# Mutating a minibinder against an Acidobacteriota response regulatory domain

A phenylalanine on a short strand marked the binding site, among helices bearing leucines and charged side chains. It belonged to the target, a response regulatory domain-containing protein from Acidobacteriota.

Target sequence: MRVRASALLTSLTKRLLRHKEPVPPVILFVDDDELVRSYVSRVLRQAGYRTAIAKDAADAMRVASADGPFNLLLTDLMMPQMNGDELARRLRVKQPDLPVLYLTGFSDRLFSERMTLWEGEAFLEKPCTPKGLLEAVSMISLTCSAS

Starting binder, 66 residues: SAARFIGVQAVFRSFMRRKLISRRDADDLLELLEQVIDEETRPLYRKQFEDMYKRVKEKAYRYFNQ

The two are predicted to dock like this:
């Protein structure tokens, strides 16, 4: 019987990646939708993550300056004034290895298809389940400690 | 999924950075990449998995045929 992809990934992760015992990661969460901000922050906090919340990119930069550093940027991809990819580039001036998880809607597909994903970046499509969100956040947190 | 892509990318990076590699790790990583390429429906992720596969195969070939 063939070993399934999930089992191979688990095994390789144990052999090739070093785990640190986590201090709960501090997540900078950016989304311009109040309902999404409330929902996602609740899911993350109930799972034990510490969160700082921002409603747009300007707010996120202010929060990052005051309360950083962060372990993960979780950001809406398409935002008024400044998109999440530009926000990520700016925050990476001070944190070059900051992992980024972009939240995308269906209407964002054309923009996201043109993006080049940097190391430590991925997309998470909306709507997302709590399980899908937490799995992505957990996995990208592991890559922060790789080396 | 996003979690799967992130995980595969991380093990790929670790494998590619190592000076010493095992045949088991190379074989397992190539098999993983074959399966995720077949299963992935998003062109962006599939294209990156395909690039990873090529690079792992090339590194393994060079290493084990030296």
């Amino acid at each position: 019987m063939r070993v399934r992809a999930s089992a191979l990934l688990t095994s390789l992760t144990k052999r090739l990646l070093r785990h640190k015992e986590p201090v709960p990661p501090v997540i900078l969460f950016v989304d311009d939708d109040e309902l999404v901000r409330s929902y996602v922050s609740r899911v993350l906090r109930q799972a034990g993550y510490r969160t700082a919340i921002a409603k747009d990119a300007a707010d996120a930069m202010r929060v990052a300056s005051a309360d950083g550093p962060f372990n993960l940027l979780l950001t809406d991809l398409m935002m008024p004034q400044m998109n999440g990819d530009e926000l990520a580039r700016r925050l990476r001036v001070k944190q070059p290895d900051l992992p980024v998880l972009y939240l995308t809607g269906f209407s964002d597909r054309l923009f996201s298809e043109r993006m080049t994903l940097w190391e430590g970046e991925a997309f998470l499509e909306k709507p997302c389940t709590p399980k899908g969100l937490l799995e992505a956040v957990s996995m990208i947190s592991l890559t922060c400690s790789a080396s | 999924s996003a979690a799967r892509f992130i995980g595969v990318q991380a093990v790929f990076r670790s494998f590619m950075r190592r000076k010493l590699i095992s045949r088991r790790d190379a074989d397992d990583l190539l098999e993983l990449l074959e399966q995720v390429i077949d299963e992935e429906t998003r062109p962006l992720y599939r294209k990156q998995f395909e690039d990873m596969y090529k690079r792992v195969k090339e590194k393994a070939y060079r290493y084990f045929n030296q």

All structures and changes in binding were computed, and none was checked by experiment. Each variant was compared with the baseline, the best design up to that point. Residues belong to the binder unless labelled as the target's.

## Ser14Ala, Leu44Val and Lys47Arg

These mutations improved the modelled interface and were kept. In helix 3, Val44 retained leucine's contact with target Phe123 and added target Leu117, while both Val44 and Arg47 hydrogen-bonded to target Glu113. Ala14 in helix 1 gave up a hydrogen bond to target Leu16. The helix 3 gains probably outweighed that loss, though no mutation was tested alone.

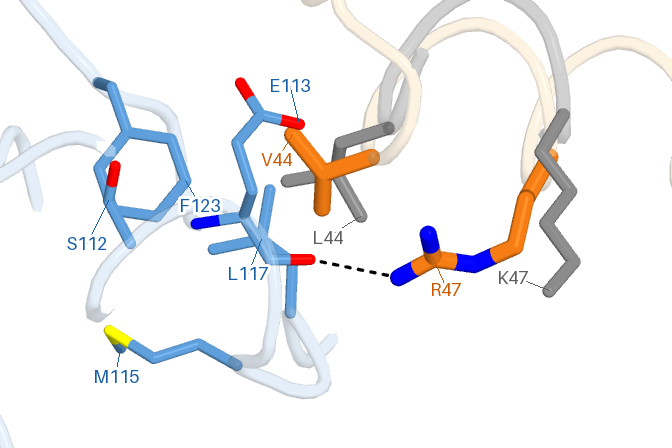
Leu44Val and Lys47Arg near target Glu113, Leu117 and Phe123, with old side chains gray, new ones orange and target residues blue. The close-ups each come from a single predicted structure, whose polar contacts are dashed; the discussion ignores those that don't recur across predictions.

## Ile6Trp, Val11Trp and Leu32Ile

The modelled interface deteriorated sharply, and the binder could not be placed reliably. In helix 1, Ile6 had nestled against target Ala122, Met139 and Ile140. Val11 and helix 2's Leu32 had met the target's leucine-rich helix around Leu9. Tryptophan may have been too bulky for these spaces.

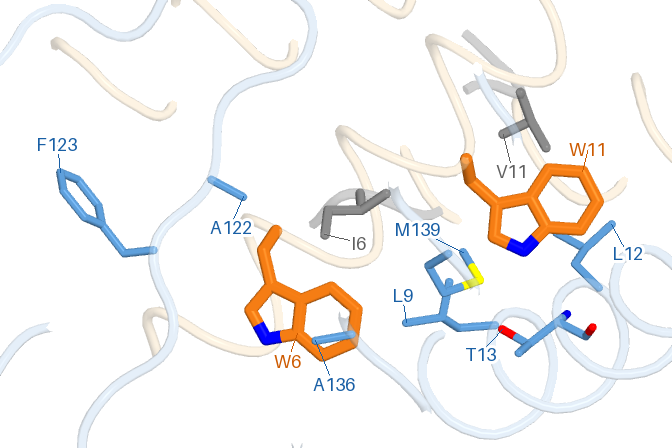
Ile6Trp and Val11Trp with target Leu9, Leu12, Ala122 and Met139.

## Glu31Gln, Arg42Glu and Arg47Phe

This variant had a poorer modelled interface. Reversing the charge at loop position 42 traded bonds to target Ser112 and Glu113 for a salt bridge to target Arg109, with possible repulsion from target Glu125. Phe47 could not supply arginine's hydrogen bond, while Gln31 still touched target Leu8.

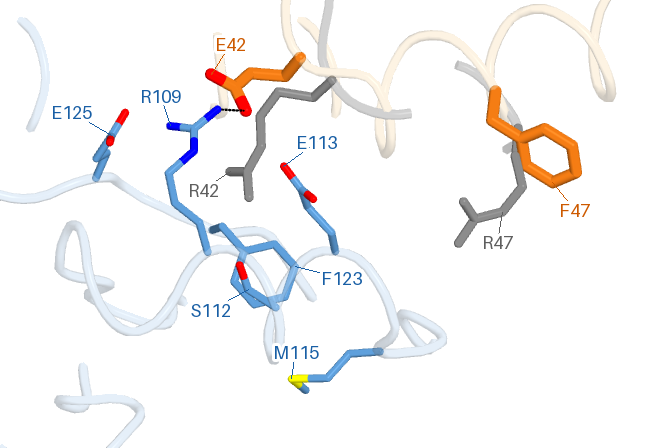
Arg42Glu and Arg47Phe with target Arg109, Glu113 and Glu125.

## Tyr45Phe

Removing this helix 3 hydroxyl made the modelled interface deteriorate. Tyrosine had touched target Leu117 and hydrogen-bonded to the backbone of target Phe123. Phenylalanine only rested against the latter, suggesting that the hydrogen bond mattered here.

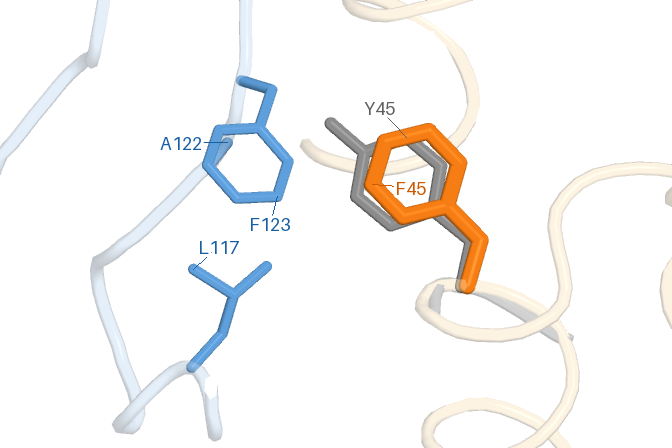
Tyr45Phe beside target Leu117, Ala122 and Phe123.

## Ala2Ile, Ile6Met and Gln35Glu

A large deterioration followed, leaving no trustworthy model of the interface. Ala2 had been peripheral, whereas Ile6 had filled a hydrophobic patch and Gln35 had hydrogen-bonded to the backbone of target Ala5. Altering either of those two could have been responsible.

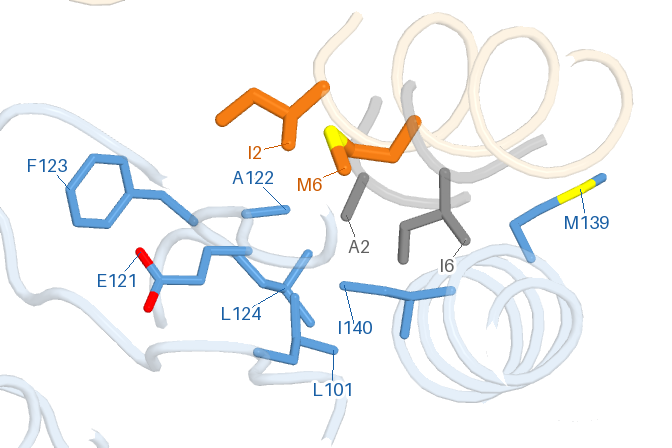
Ile6Met and Ala2Ile near target Ala122, Leu124, Met139 and Ile140.

## Ala10Pro, Gln35Met and Arg42Asp

Together these worsened the modelled interface. Asp42 paired with target Arg109 but lost arginine's links to target Ser112, Glu113 and Phe123. Met35 kept glutamine's packing without its hydrogen bond. Pro10 reached target Leu17, although proline may have strained helix 1.

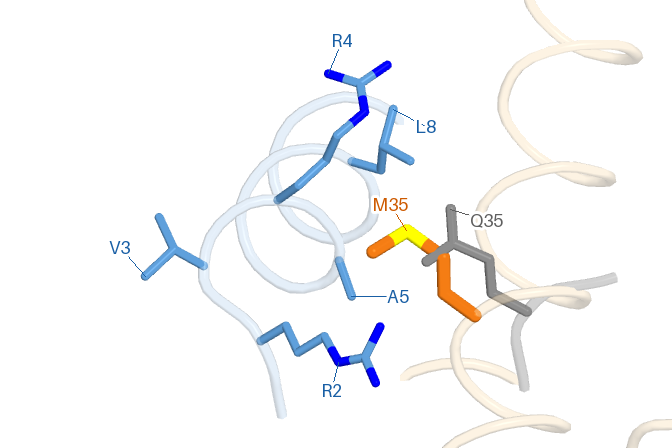
Gln35Met beside target Arg2, Arg4 and Ala5.

## Arg17Trp and Arg24His

With both arginines replaced, the modelled interface deteriorated. Arg17 had only grazed target Glu119, whereas Trp17 hydrogen-bonded to target Ser147. His24 drew away from target Arg15, easing a like-charge approach. These seemingly useful changes did not explain the result.

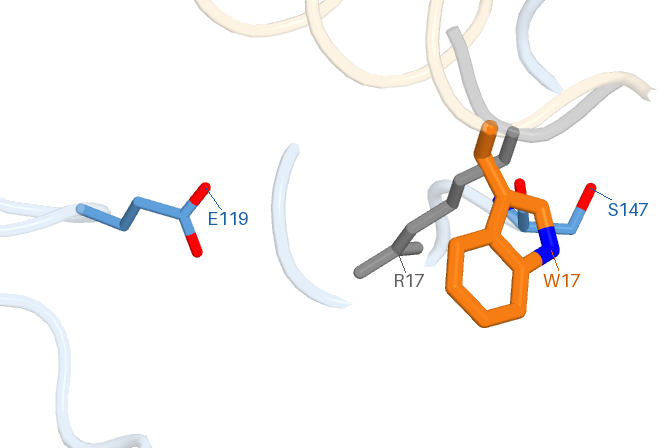
Arg17Trp with target Glu119 and Ser147.

## Gln48Ala

Trimming this helix 3 side chain improved the modelled interface, and Ala48 joined the baseline. Glutamine had merely brushed target Leu117, and alanine made no lasting contact. The benefit may have been indirect, since Gln9 gained a hydrogen bond to the backbone of target Glu121 and Tyr45 settled against target Phe123.

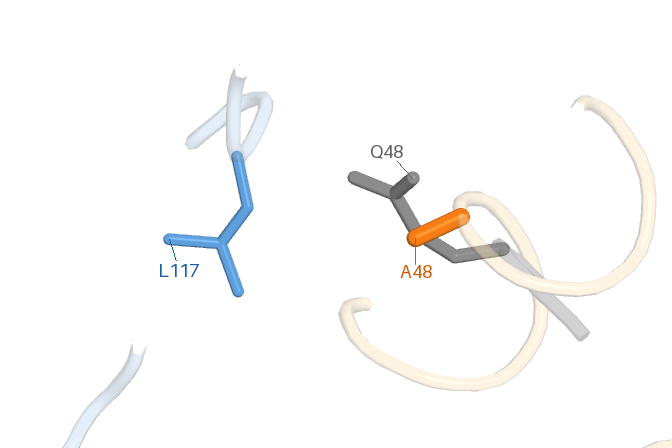
Gln48Ala beside target Leu117.

## Ala3Leu and Gln35Met

The modelled interface improved, and both mutations were carried forward. Where alanine had scarcely reached the target, Leu3 in helix 1 lay against target Glu135, Ala136 and Met139. Met35 in helix 2 lost its hydrogen bonds but stayed against target Arg4 and Ala5, and Glu31 gained a salt bridge to that arginine. Added hydrophobic contact plausibly helped, but the two effects were not separated.

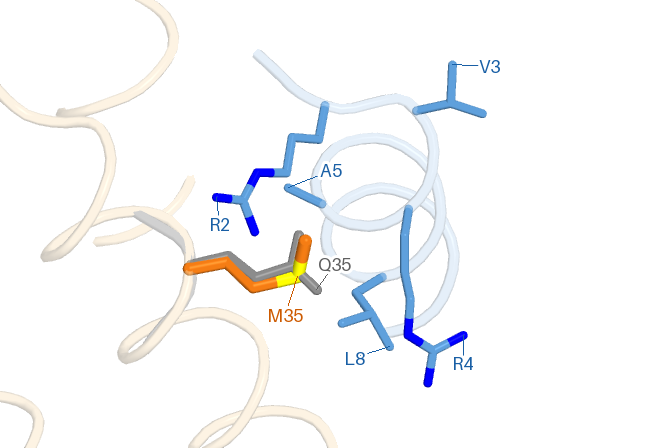
Gln35Met with target Val3, Arg4 and Ala5.

## Ile6Ser, Asp25Phe and Leu29Val

Here the modelled interface deteriorated greatly, with no dependable placement. Serine put a small polar group at hydrophobic position 6. In helix 2, phenylalanine removed the charge that had paired with target Arg15, and valine shortened a side chain that had met target Leu12. Any of these could have contributed.

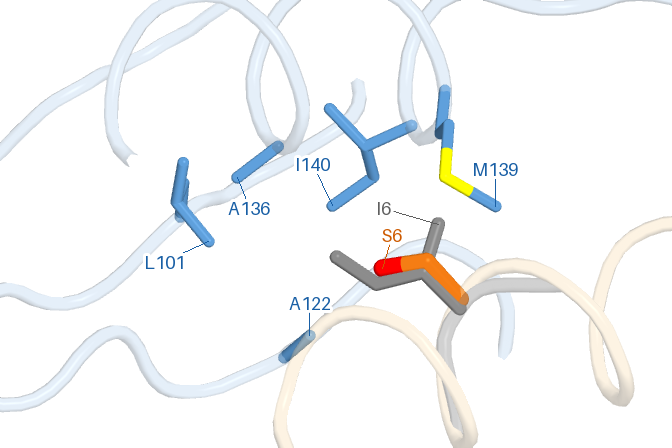
Ile6Ser, laid onto the earlier design's pose, near target Ala122, Met139 and Ile140.

## Arg42Asn

This single mutation made the modelled interface far worse. Arginine had formed salt bridges with target Glu113 and Glu125, whereas the short, neutral asparagine held no stable contact. Val44 also lost its backbone hydrogen bond. As with the acidic replacements, the loop appeared to need arginine's reach and positive charge.

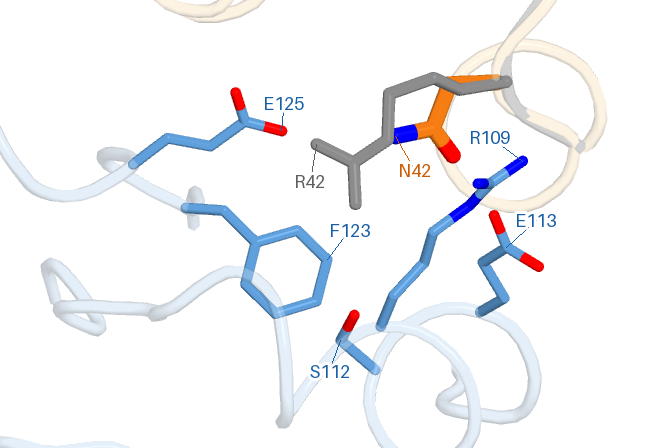
Arg42Asn among target Arg109, Glu113 and Glu125.

## Tyr45Leu

Leucine left the modelled interface about as good as before, so Tyr45 stayed. Contact with target Phe123 survived, while that with target Leu117 disappeared. In this baseline tyrosine lacked its hydrogen bond, which may explain why leucine cost less than phenylalanine had.

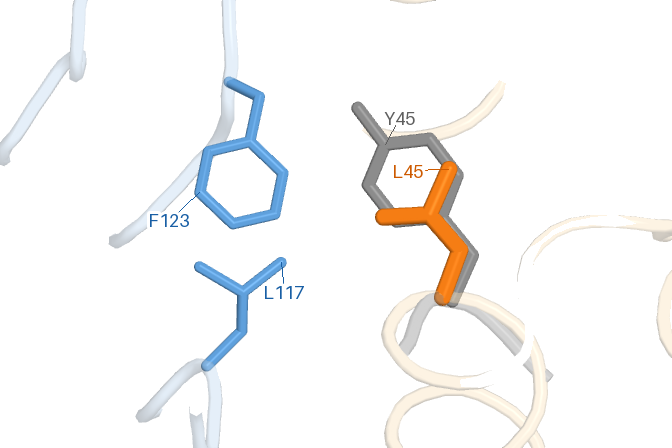
Tyr45Leu beside target Leu117 and Phe123.

## Phe5Asn, Gln9Ile and Ala48Gln

This combination improved the modelled interface and became the baseline. Asn5 abandoned phenylalanine's contacts with target Leu117 and Ala122, while Ile9 exchanged hydrogen bonds for packing against target Gly120 and Ala122. The restored Gln48 now touched target Leu117 and bonded to the backbone of target Trp118 and Glu121. Removing the ring perhaps made room for a glutamine that had previously been of little use.

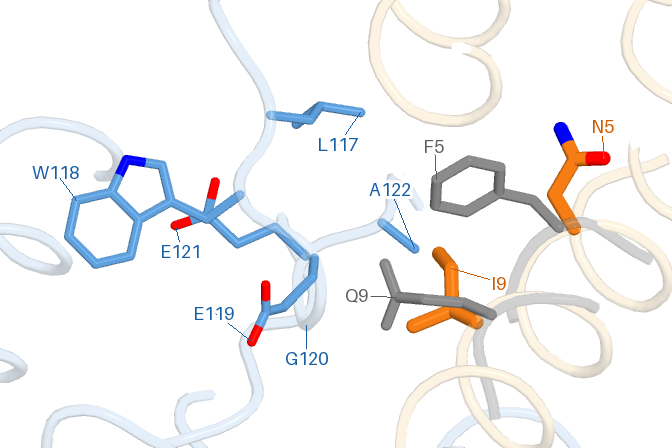
Gln9Ile and Phe5Asn along target Leu117 to Ala122.

## Phe15Tyr, Tyr45Glu and Gln48Arg

The modelled interface deteriorated severely. Tyr15 gained contact with target Leu12 and Leu16, and Arg48 preserved glutamine's interactions. Glu45, however, lost tyrosine's hydrogen bond and most of its packing, making a charge on this hydrophobic patch the likeliest cause.

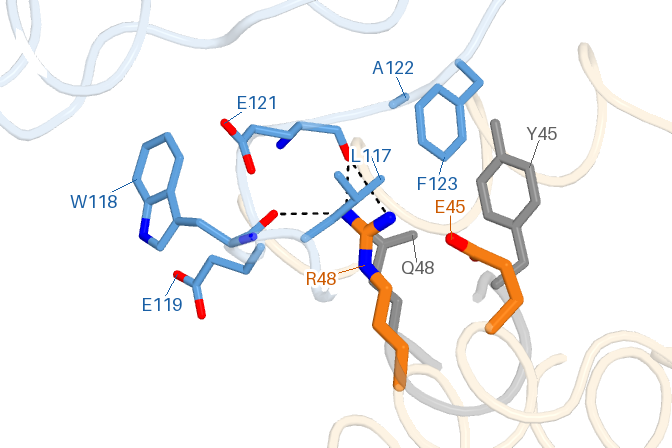
Gln48Arg and Tyr45Glu near target Leu117, Trp118, Glu121 and Phe123.

## Arg18Phe

The modelled interface held roughly steady, and the mutation was not adopted. Phenylalanine in this loop still touched target Leu16 but lost hydrogen bonds to the backbone of target Arg15 and Leu16. Relief of repulsion from the target's own Arg18 may have compensated.

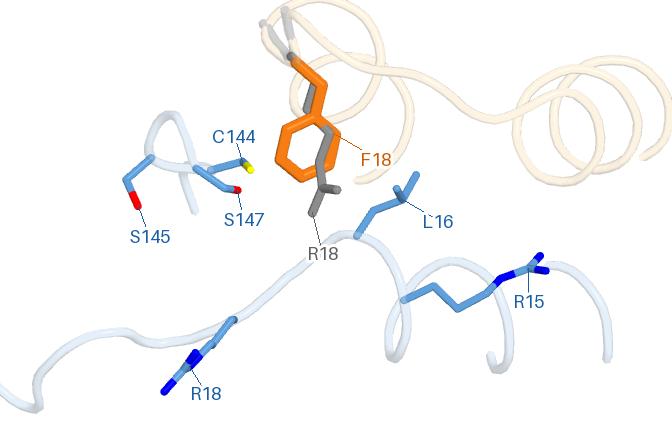
Binder Arg18Phe with target Arg15, Leu16 and Arg18.

## Ile9Tyr, Leu29Val and Tyr45Phe

A much poorer modelled interface resulted. Tyr9 lost isoleucine's fit against target Gly120 and Ala122, and Ile6 came away from target Met139 and Ile140, suggesting that the ring displaced helix 1. Phe45 again lacked the hydrogen bond, while Val29 still met target Leu12.

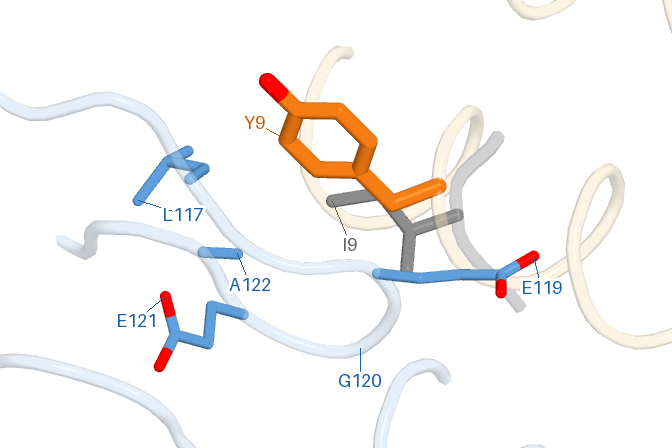
Ile9Tyr near target Gly120, Glu121 and Ala122.

## Glu31Leu, Val44Leu and Gln48Met

The modelled interface deteriorated steeply, and the binder's position became uncertain. The nonpolar replacements could reproduce neither Glu31's salt bridge to target Arg4 nor Gln48's hydrogen bonds. Leucine may also have crowded the space valine had occupied beside target Met115 and Leu117.

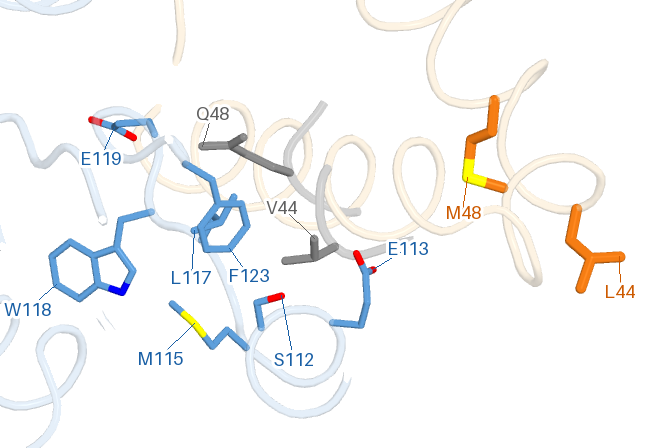
Val44Leu and Gln48Met, laid onto the earlier design's pose, near target Glu113, Leu117 and Trp118.

## The final design and what the target favored

The best design was the baseline established by Phe5Asn, Gln9Ile and Ala48Gln: SALRNIGVIAVFRAFMRRKLISRRDADDLLELLEMVIDEETRPVYRRQFEDMYKRVKEKAYRYFNQ

It differed from the start by Ala3Leu, Phe5Asn, Gln9Ile, Ser14Ala, Gln35Met, Leu44Val and Lys47Arg. Its interface was modelled with confidence and was greatly improved.

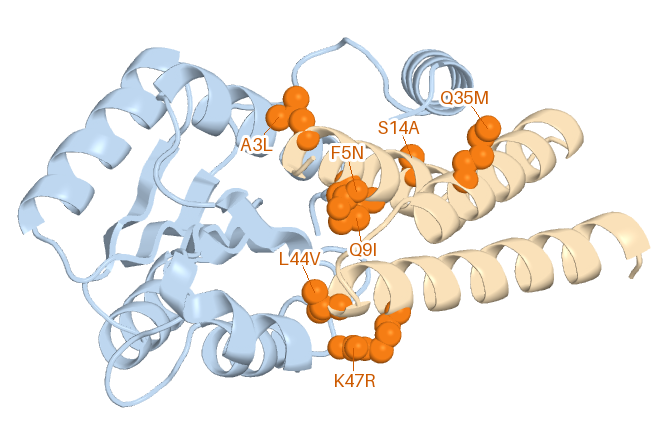
The final complex, with the target pale blue, the binder pale orange and side chains that differ from the start as orange spheres.

The predictions favored moderately sized aliphatic side chains at the core: Ile6 and Ile9 around target Ala122, Val11, Leu29 and Leu32 around target Leu12, and Val44 by target Phe123. Every variant with an aromatic at 6, 9 or 11, or any replacement of Ile6, fared far worse, although each carried other mutations too.

Around that core, they favored well-placed polar groups. The clearest was Arg42 between target Glu113 and Glu125, where short or acidic residues were best avoided. Tyr45 offered packing and a hydrogen bond to the target's backbone, with leucine tolerated in one baseline and phenylalanine disfavored. Arg47 and Gln48 also bonded to the target's backbone, the latter only after its neighbors changed, and acids on helix 2 complemented the target's N-terminal arginines.